The target was the bacterial cell shape determination protein CcmA.

Target sequence: MFGKKNESKPLGRIDSLIGAGTRIEGSVYFTGGLRIDGEIKGSILAADGASSSMLVLSEHARIEGAVSVAHLVTNGTVVGPVAVTQSLEMQSKAQIVGDVEYAVIEMHQGAVIEGRLLHSANKPVELKLATSA

Starting binder sequence: SRRRADVDIRFEADGKPYRVPLELNITDLLDPKVDAQRNELRDGIDNDNGDVVDTLLIIDVRKVNGRPVFSIEVDAPDAKRGTVDDIGIRVIDD

Backbone model:
Amino acid sequence: MFGKKNESKPLGRIDSLIGAGTRIEGSVYFTGGLRIDGEIKGSILAADGASSSMLVLSEHARIEGAVSVAHLVTNGTVVGPVAVTQSLEMQSKAQIVGDVEYAVIEMHQGAVIEGRLLHSANKPVELKLATSA
Amino acid sequence: SRRRADVDIRFEADGKPYRVPLELNITDLLDPKVDAQRNELRDGIDNDNGDVVDTLLIIDVRKVNGRPVFSIEVDAPDAKRGTVDDIGIRVIDD
């Protein structure tokens, strides 16, 4: 059984949960994995103890404020700027209304960004040759 | 199983270059009942030089003879497609 040396995949463990009936007004600082099903009026900031912070937003989640994390997987709504340093996955019901800075983005059917989009030039993923199959 | 498309969109607006590299998850198109997929990127694109263009970027993927066919529109005043292969596309099954 070989061990996985690459733990940058965003499907890591969830350490904290904010449930659907919860509404928070203020900033949320977290480490590790955070799942949010509720509503936040304020910023969500990875307090850096790990290079692989992960935020997971369900379809019920609504964030009104800035999101700054390493990994974001969202099926919910963010109204505010989003800065994702490693990977952004937007699922079918995801909506971001605000400016987005990303390194790698995966978009599912129906995902929408309404705001300015900036690809980070610090990632070495540009210049991959594309071939039509 | 999963199907993805790496899509590298390049265009020029007002003499300035812009680039939008992204990955689409197109696994839903493997379902025979699903004919198309659409994503929209609205309200603008920034480049690394601090320039901004207001644009609507529409990405449509349709099945034609079982194969994904990509249609990508850049809808902005004064936007022009880039000069070198404005859209790079690579489809990946895993």

All structures and binding outcomes here were predicted by computation, and none was measured experimentally.

The first variant made three substitutions in the binder: p.Gln37Leu, p.Leu41Glu and p.Asp46Phe. Gln37 had rested against target Gln109, and Leu41 against target Met107, Ile113 and Leu117. Asp46 had paired its backbone with target Leu117 and touched Leu118. Predicted affinity fell, so the starting sequence remained the working design. The variant could not be placed reliably on the target. A carboxylate among three hydrophobic side chains was a plausible cost, although no substitution was tested alone.

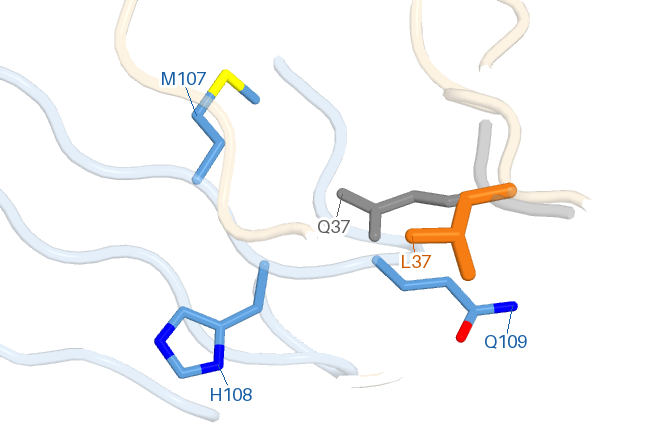
Binder p.Gln37Leu overlaid on the earlier pose, with the old side chain gray, the new one orange, and target Met107, His108 and Gln109 blue. In every panel, a dashed line is a polar contact in that particular model; the text follows the consensus of the predictions, so the two can differ.

In the binder's third strand, p.Glu40Val replaced a residue that had hydrogen-bonded to target Ile113, backbone to backbone. Predicted affinity was essentially unchanged, and the substitution was not kept. The binding geometry was uncertain, but the result fitted a contact that did not depend on the glutamate side chain.

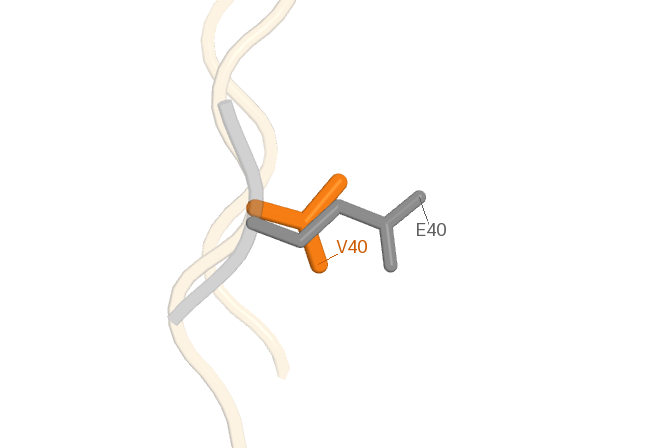
Binder p.Glu40Val, with no target residue near enough to be drawn.

The substitution p.Gly88Leu added a side chain in the binder's eighth strand, where glycine had made no lasting contact with the target. This variant underperformed in silico. It had no dependable binding position, and the contacts did not explain the loss.

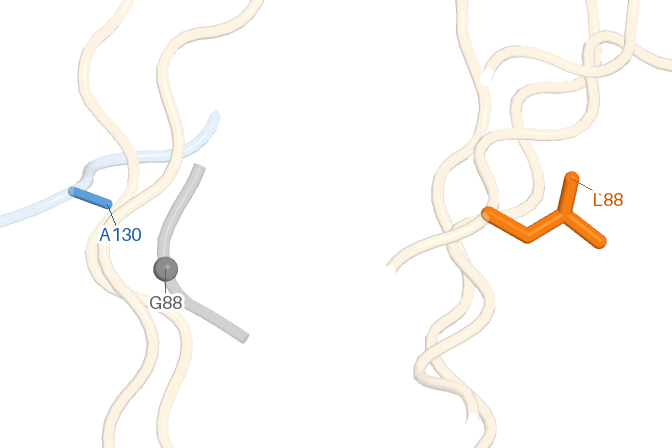
Binder p.Gly88Leu overlaid on the earlier pose, near target Ala130.

Another variant combined p.Gly88Leu with p.Leu22Asp and p.Arg42Phe. Binder Leu22, in the second strand, had grazed target Ile105, while the loop residue Arg42 had lain against target Glu114 and formed backbone hydrogen bonds with Ile113 and Gly115. The combination was expected to reduce affinity, and its contacts were unresolved. A charge beside target Ile105 may have been unfavorable, but p.Gly88Leu had already done poorly alone.

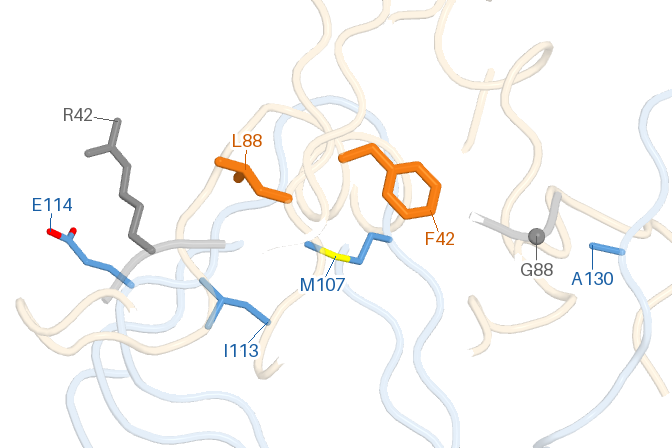
Binder p.Arg42Phe and p.Gly88Leu overlaid on the earlier pose, with target Met107, Ile113, Glu114 and Ala130.

Next came p.Leu22Gly, p.Leu24His and p.Val91Leu. The binder's two second-strand leucines had lightly touched target Ile105 and Met107, respectively, and Val91 in the eighth strand had no regular partner. Predicted affinity fell, and no clear bound arrangement emerged. Glycine tends to destabilize strands and histidine is more polar than leucine, so the second strand may have suffered, though the effects could not be separated.

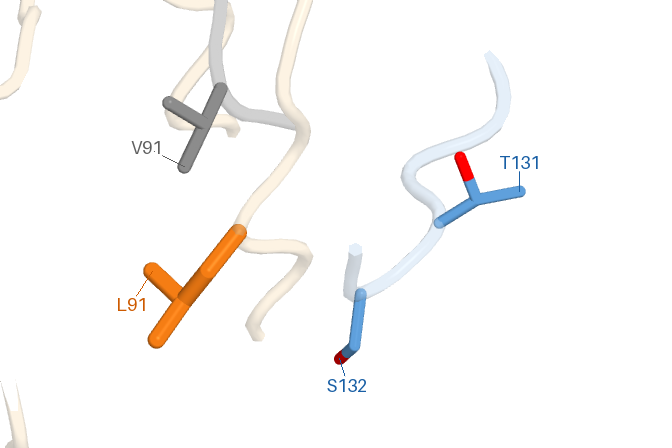
Binder p.Val91Leu overlaid on the earlier pose, near target Thr131 and Ser132.

In a binder loop, p.Asp54Val replaced an aspartate that had formed a salt bridge with target Arg116. The variant underperformed the working design in silico. Its placement was uncertain, but valine cannot pair with a positive charge, making loss of the bridge the likely cause.

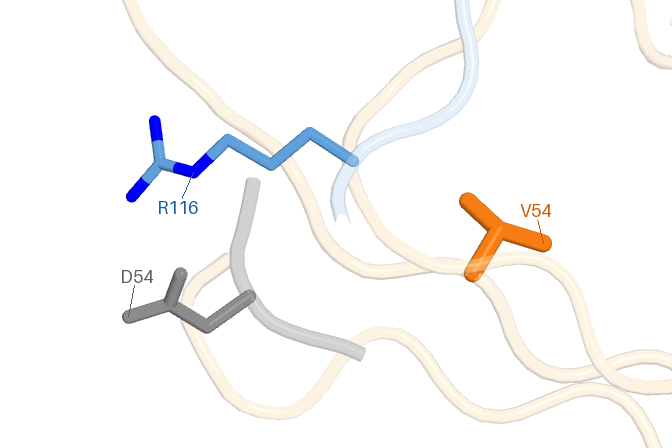
Binder p.Asp54Val overlaid on the earlier pose, beside target Arg116.

The substitution p.Arg42Asn changed only the binder arginine that had touched target Glu114 and bonded to the backbones of Ile113 and Gly115. It was expected to reduce affinity. No new contacts could be assigned with confidence. Asparagine can offer the same backbone bonds, so arginine's length or its positive charge near target Glu114 may have mattered.

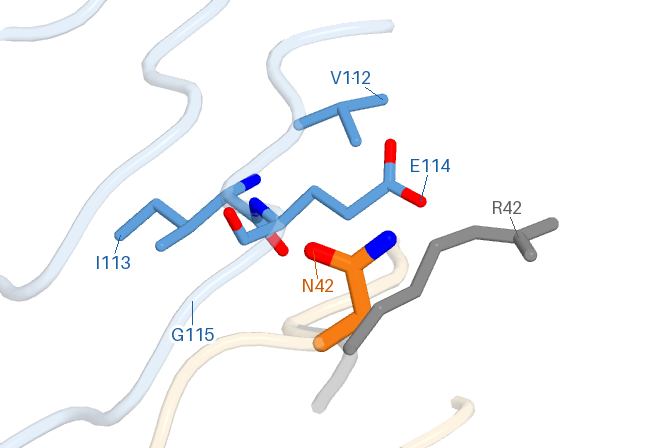
Binder p.Arg42Asn overlaid on the earlier pose, with target Val112, Ile113, Glu114 and Gly115.

Three valines entered the binder together through p.Ala13Val, p.Asp43Val and p.Ile89Val. The strand residues Ala13 and Ile89 had lacked consistent target contacts, whereas the loop residue Asp43 had touched target Gly115 and the similarly charged Glu114. Predicted affinity fell, and the bound geometry was unclear. Any relief of charge repulsion was apparently outweighed, for reasons the contacts did not reveal.

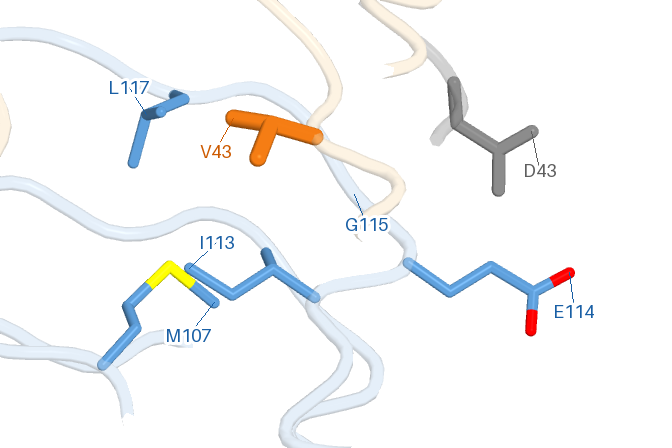
Binder p.Asp43Val overlaid on the earlier pose, with target Met107, Ile113, Glu114, Gly115 and Leu117.

In the binder's fourth strand, p.Ile45Phe enlarged a side chain that had leaned on target Leu117. The variant underperformed in silico and had no well-defined position on the target. Both residues are hydrophobic, so the difficulty probably lay in fitting a broad, rigid ring where a branched chain had been.

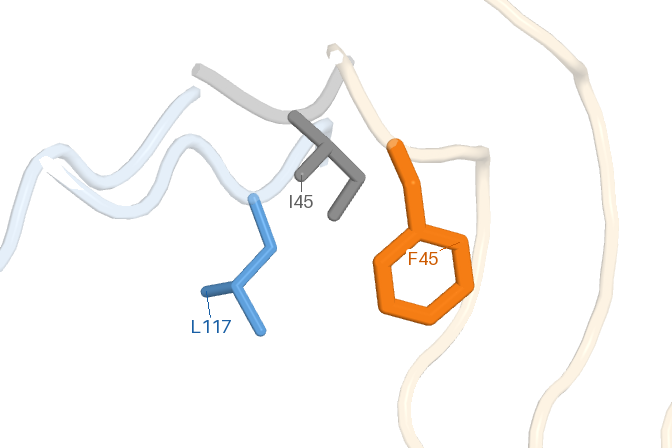
Binder p.Ile45Phe beside target Leu117.

With p.Asp54Tyr, an aromatic residue replaced the binder's salt-bridge partner for target Arg116. Predicted affinity fell. Tyrosine can stack against arginine, but the modelled complex was too uncertain to show whether it did. Taken with the valine result, this suggested that the position needed its negative charge.

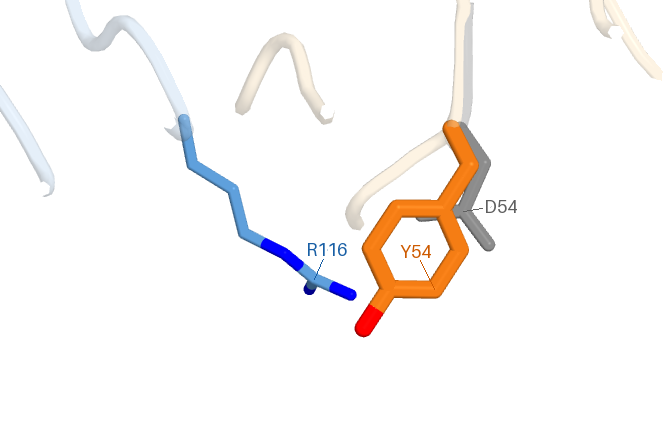
Binder p.Asp54Tyr overlaid on the earlier pose, beside target Arg116.

The substitution p.Gly44Ala added a methyl group to a binder loop residue whose backbone had bonded to that of target Leu117. It was expected to reduce affinity, and the new contacts could not be established. Glycine fits tight spaces and adopts backbone angles that strain other residues, and either property might have supported the pairing.

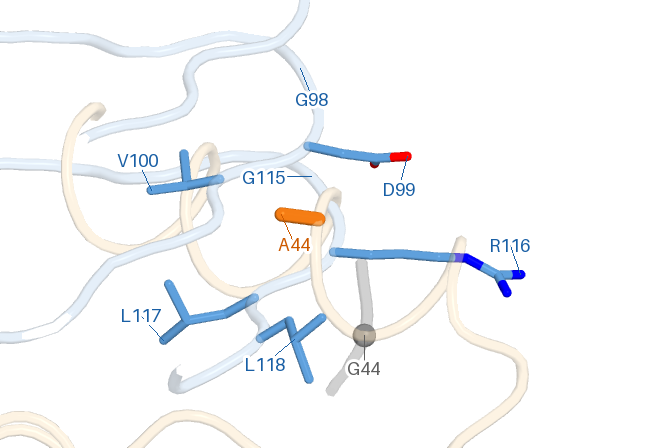
Binder p.Gly44Ala overlaid on the earlier pose, with target residues including Val100, Gly115, Arg116 and Leu117.

In the binder's second strand, p.Glu23Arg reversed a charge. Glu23 had paired with the backbones of target Ile105 and Met107 while lying against the negatively charged Glu106. Predicted affinity rose, and this variant became the working design. Arg23 kept the backbone bonds and the contact with target Glu106. It formed no salt bridge, so the gain probably came from removing repulsion between neighboring carboxylates.

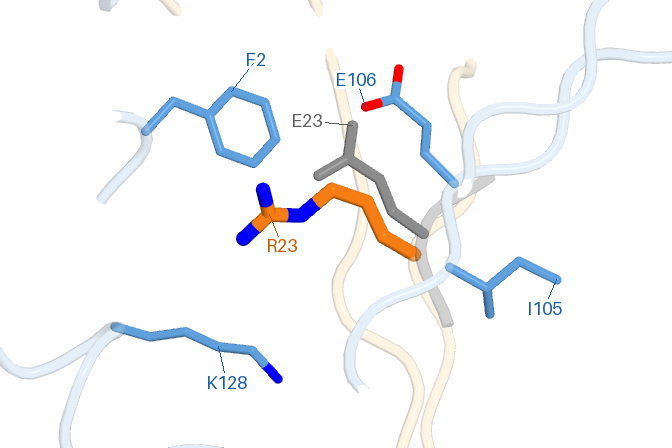
Binder p.Glu23Arg with target Phe2, Ile105, Glu106 and Lys128.

On that background, p.Pro21Phe altered a second-strand proline that had touched target His119 and hydrogen-bonded through its backbone to target Tyr102. Predicted affinity fell sharply, and no reliable complex emerged. The large ring may have crowded this site, or the strand may have depended on proline's constrained backbone.

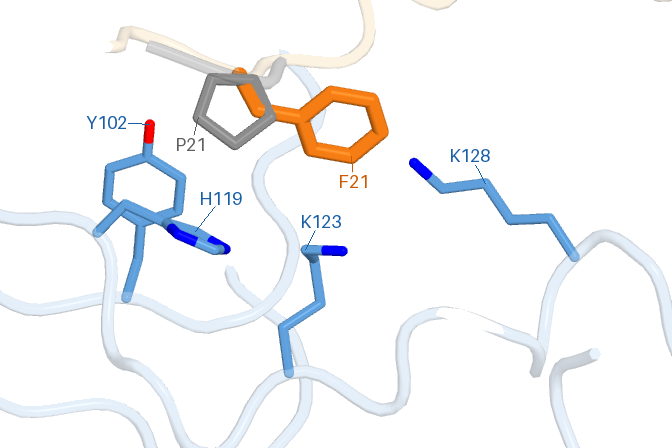
Binder p.Pro21Phe overlaid on the earlier pose, with target Tyr102, His119, Lys123 and Lys128.

The substitution p.Asn39Trp lay in the binder's third strand, where the working design's asparagine had hydrogen-bonded to the backbone of target His108. The variant far outperformed the working design in silico and took its place. Trp39 bonded to the backbones of target Met107 and His108 and settled against Met107, His108 and Gln109. Tryptophan's broad surface, combined with its ability to donate a hydrogen bond, probably suited this partly polar patch.

The binder also shifted. Its Pro21 now lay against target Tyr102 and its Asp43 bonded to the backbone of target Gly115, while its Arg42 lost the backbone bonds to target Ile113 and Gly115.

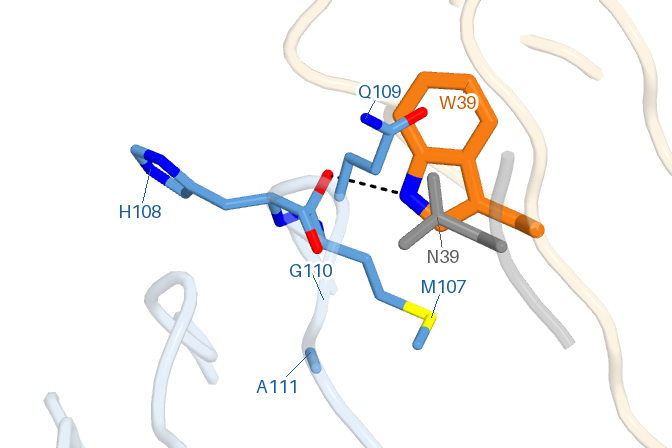
Binder p.Asn39Trp with target Met107, His108, Gln109, Gly110 and Ala111.

The next variant combined p.Arg23Phe, p.Arg38Ser and p.Asp48Ala. Binder Arg23 had paired with target Ile105 and Met107 and touched Glu106. Arg38 had bonded through its backbone to target Gln109, and the loop residue Asp48 had skimmed target Leu118, His119 and Ser120. Together the substitutions were expected to enhance affinity, and all three joined the working design.

Phe23 preserved the earlier contacts and also reached target Val104, Ser38 kept the backbone bond, and Ala48 only brushed target Leu118. Added hydrophobic contact may have helped, but no single substitution could be credited.

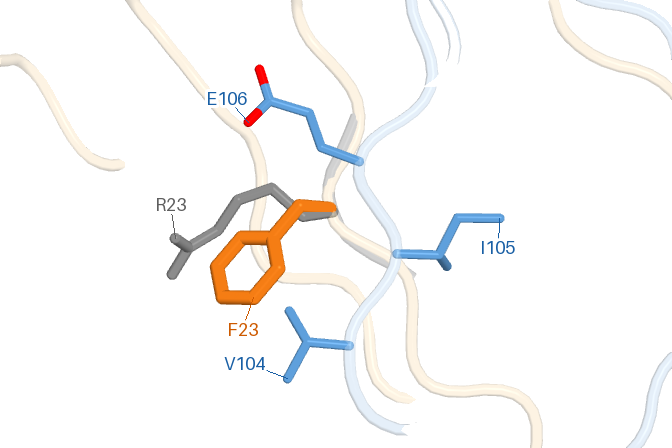
Binder p.Arg23Phe with target Val104, Ile105 and Glu106.

One position along the binder's second strand, p.Leu24Arg replaced a leucine that had made only glancing contact with target Met107. Predicted affinity fell steeply, leaving no trustworthy bound arrangement. So light a contact did not explain so large a loss. Leucine may have supported the binder's own hydrophobic packing, which would also fit the earlier variant with histidine here.

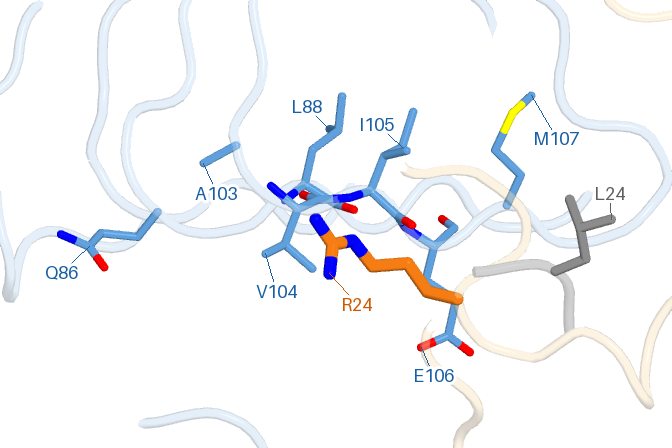
Binder p.Leu24Arg overlaid on the earlier pose, with target residues including Leu88, Ile105 and Met107.

The substitution p.Phe23Leu removed the binder ring that had lain across target Val104 and Glu106. Predicted affinity held about level, and the working design retained phenylalanine. Leu23 kept the backbone pairing and touched target Glu106 but no longer Val104, and binder Asn25 lost its packing against Glu106. Neither an aromatic ring nor the Val104 contact therefore seemed essential.

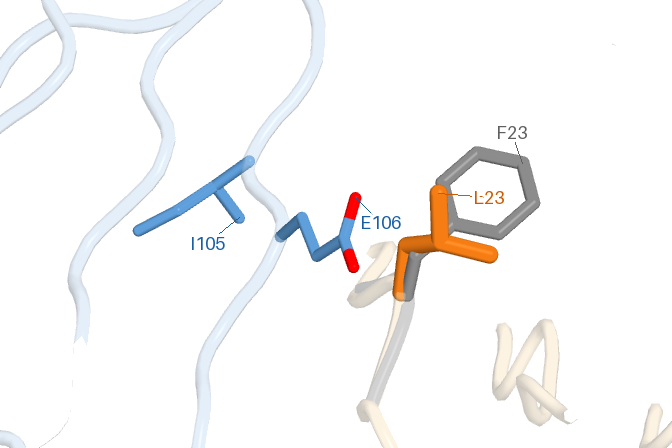
Binder p.Phe23Leu, with the earlier binder overlaid on the new pose, near target Ile105 and Glu106.

With p.Asp43Ala, the binder lost a loop carboxylate that had bonded to the backbone of target Gly115; Asp43 had also bonded through its own backbone to target Arg116. The variant roughly matched the working design in silico and was not adopted. Ala43 only grazed target Gly115 and Leu117, and the binder moved.

Its Gly44 gained a backbone bond to target Gly115 and its Val52 met target Arg116. Meanwhile, its Leu41 left target Leu117, and its Ile45 and Val53 lost their backbone bonds to target Arg116. These gains and losses may have cancelled out.

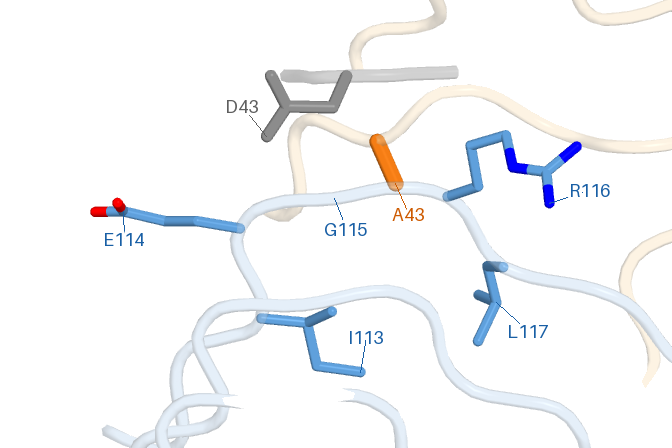
Binder p.Asp43Ala with target Ile113, Glu114, Gly115, Arg116 and Leu117.

Another variant carried p.Pro21Gln, p.Trp39Phe and p.Asp43Leu. Binder Pro21 had contacted target Tyr102 and His119, Trp39 had covered target Met107 through Gln109, and Asp43 had bonded to target Gly115 and Arg116. Predicted affinity fell, and the working design stood.

Gln21 gained a hydrogen bond to target Asn122 but stopped packing against Tyr102. Phe39 touched target His108 and Gln109 without tryptophan's hydrogen bonds or Met107 contact, and Leu43 met target Leu117. Elsewhere, binder Leu22 and Arg42 gained contacts while Leu41, Gly44 and Ile45 lost some. Removing tryptophan plausibly contributed, although its effect was not isolated.

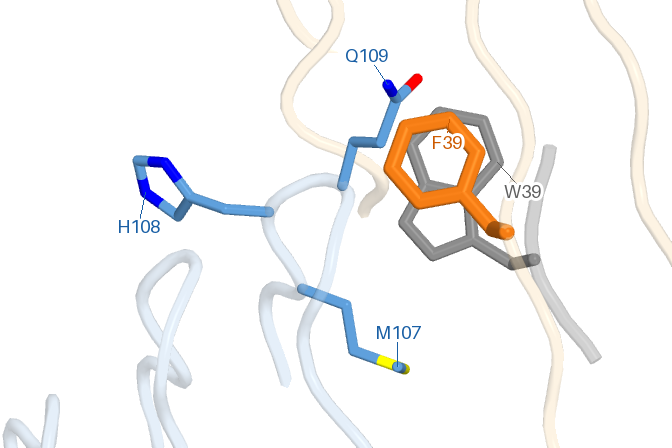
Binder p.Trp39Phe with target Met107, His108 and Gln109.

The best design overall carried p.Glu23Phe, p.Arg38Ser, p.Asn39Trp and p.Asp48Ala relative to the start. It far outperformed the starting binder in silico, and its interface was modelled with confidence.

Final binder sequence: SRRRADVDIRFEADGKPYRVPLFLNITDLLDPKVDAQSWELRDGIDNANGDVVDTLLIIDVRKVNGRPVFSIEVDAPDAKRGTVDDIGIRVIDD

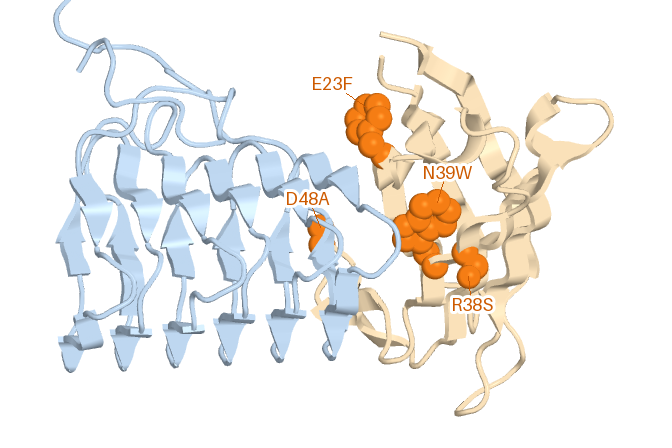
The final complex, with the target pale blue, the binder pale orange and side chains that differ from the start as orange spheres.

Against CcmA, the predictions favored backbone pairing along two stretches: binder positions 23 and 25 with target Ile105 and Met107, and binder positions 44 and 46 with target Leu117. The clearest side-chain gain came from tryptophan at binder position 39, which offered both packing and hydrogen bonds around target Met107 through Gln109. Position 23 did better without a negative charge beside target Glu106, and phenylalanine and leucine served about equally. That glutamate paired with binder Arg2 and Arg4, while target Arg116 paired with binder Asp46 and Asp54.

The predictions also favored keeping the binder's Pro21, Gly44, Ile45 and acidic Asp54, along with Arg42, Gly88 and hydrophobic residues at 24 and, less certainly, 22 and 41. Position 43 tolerated alanine. They disfavored bulky rings at 21 and 45, added side chains at the two glycines, a charge at 24, and loss of the carboxylate at 54 facing target Arg116.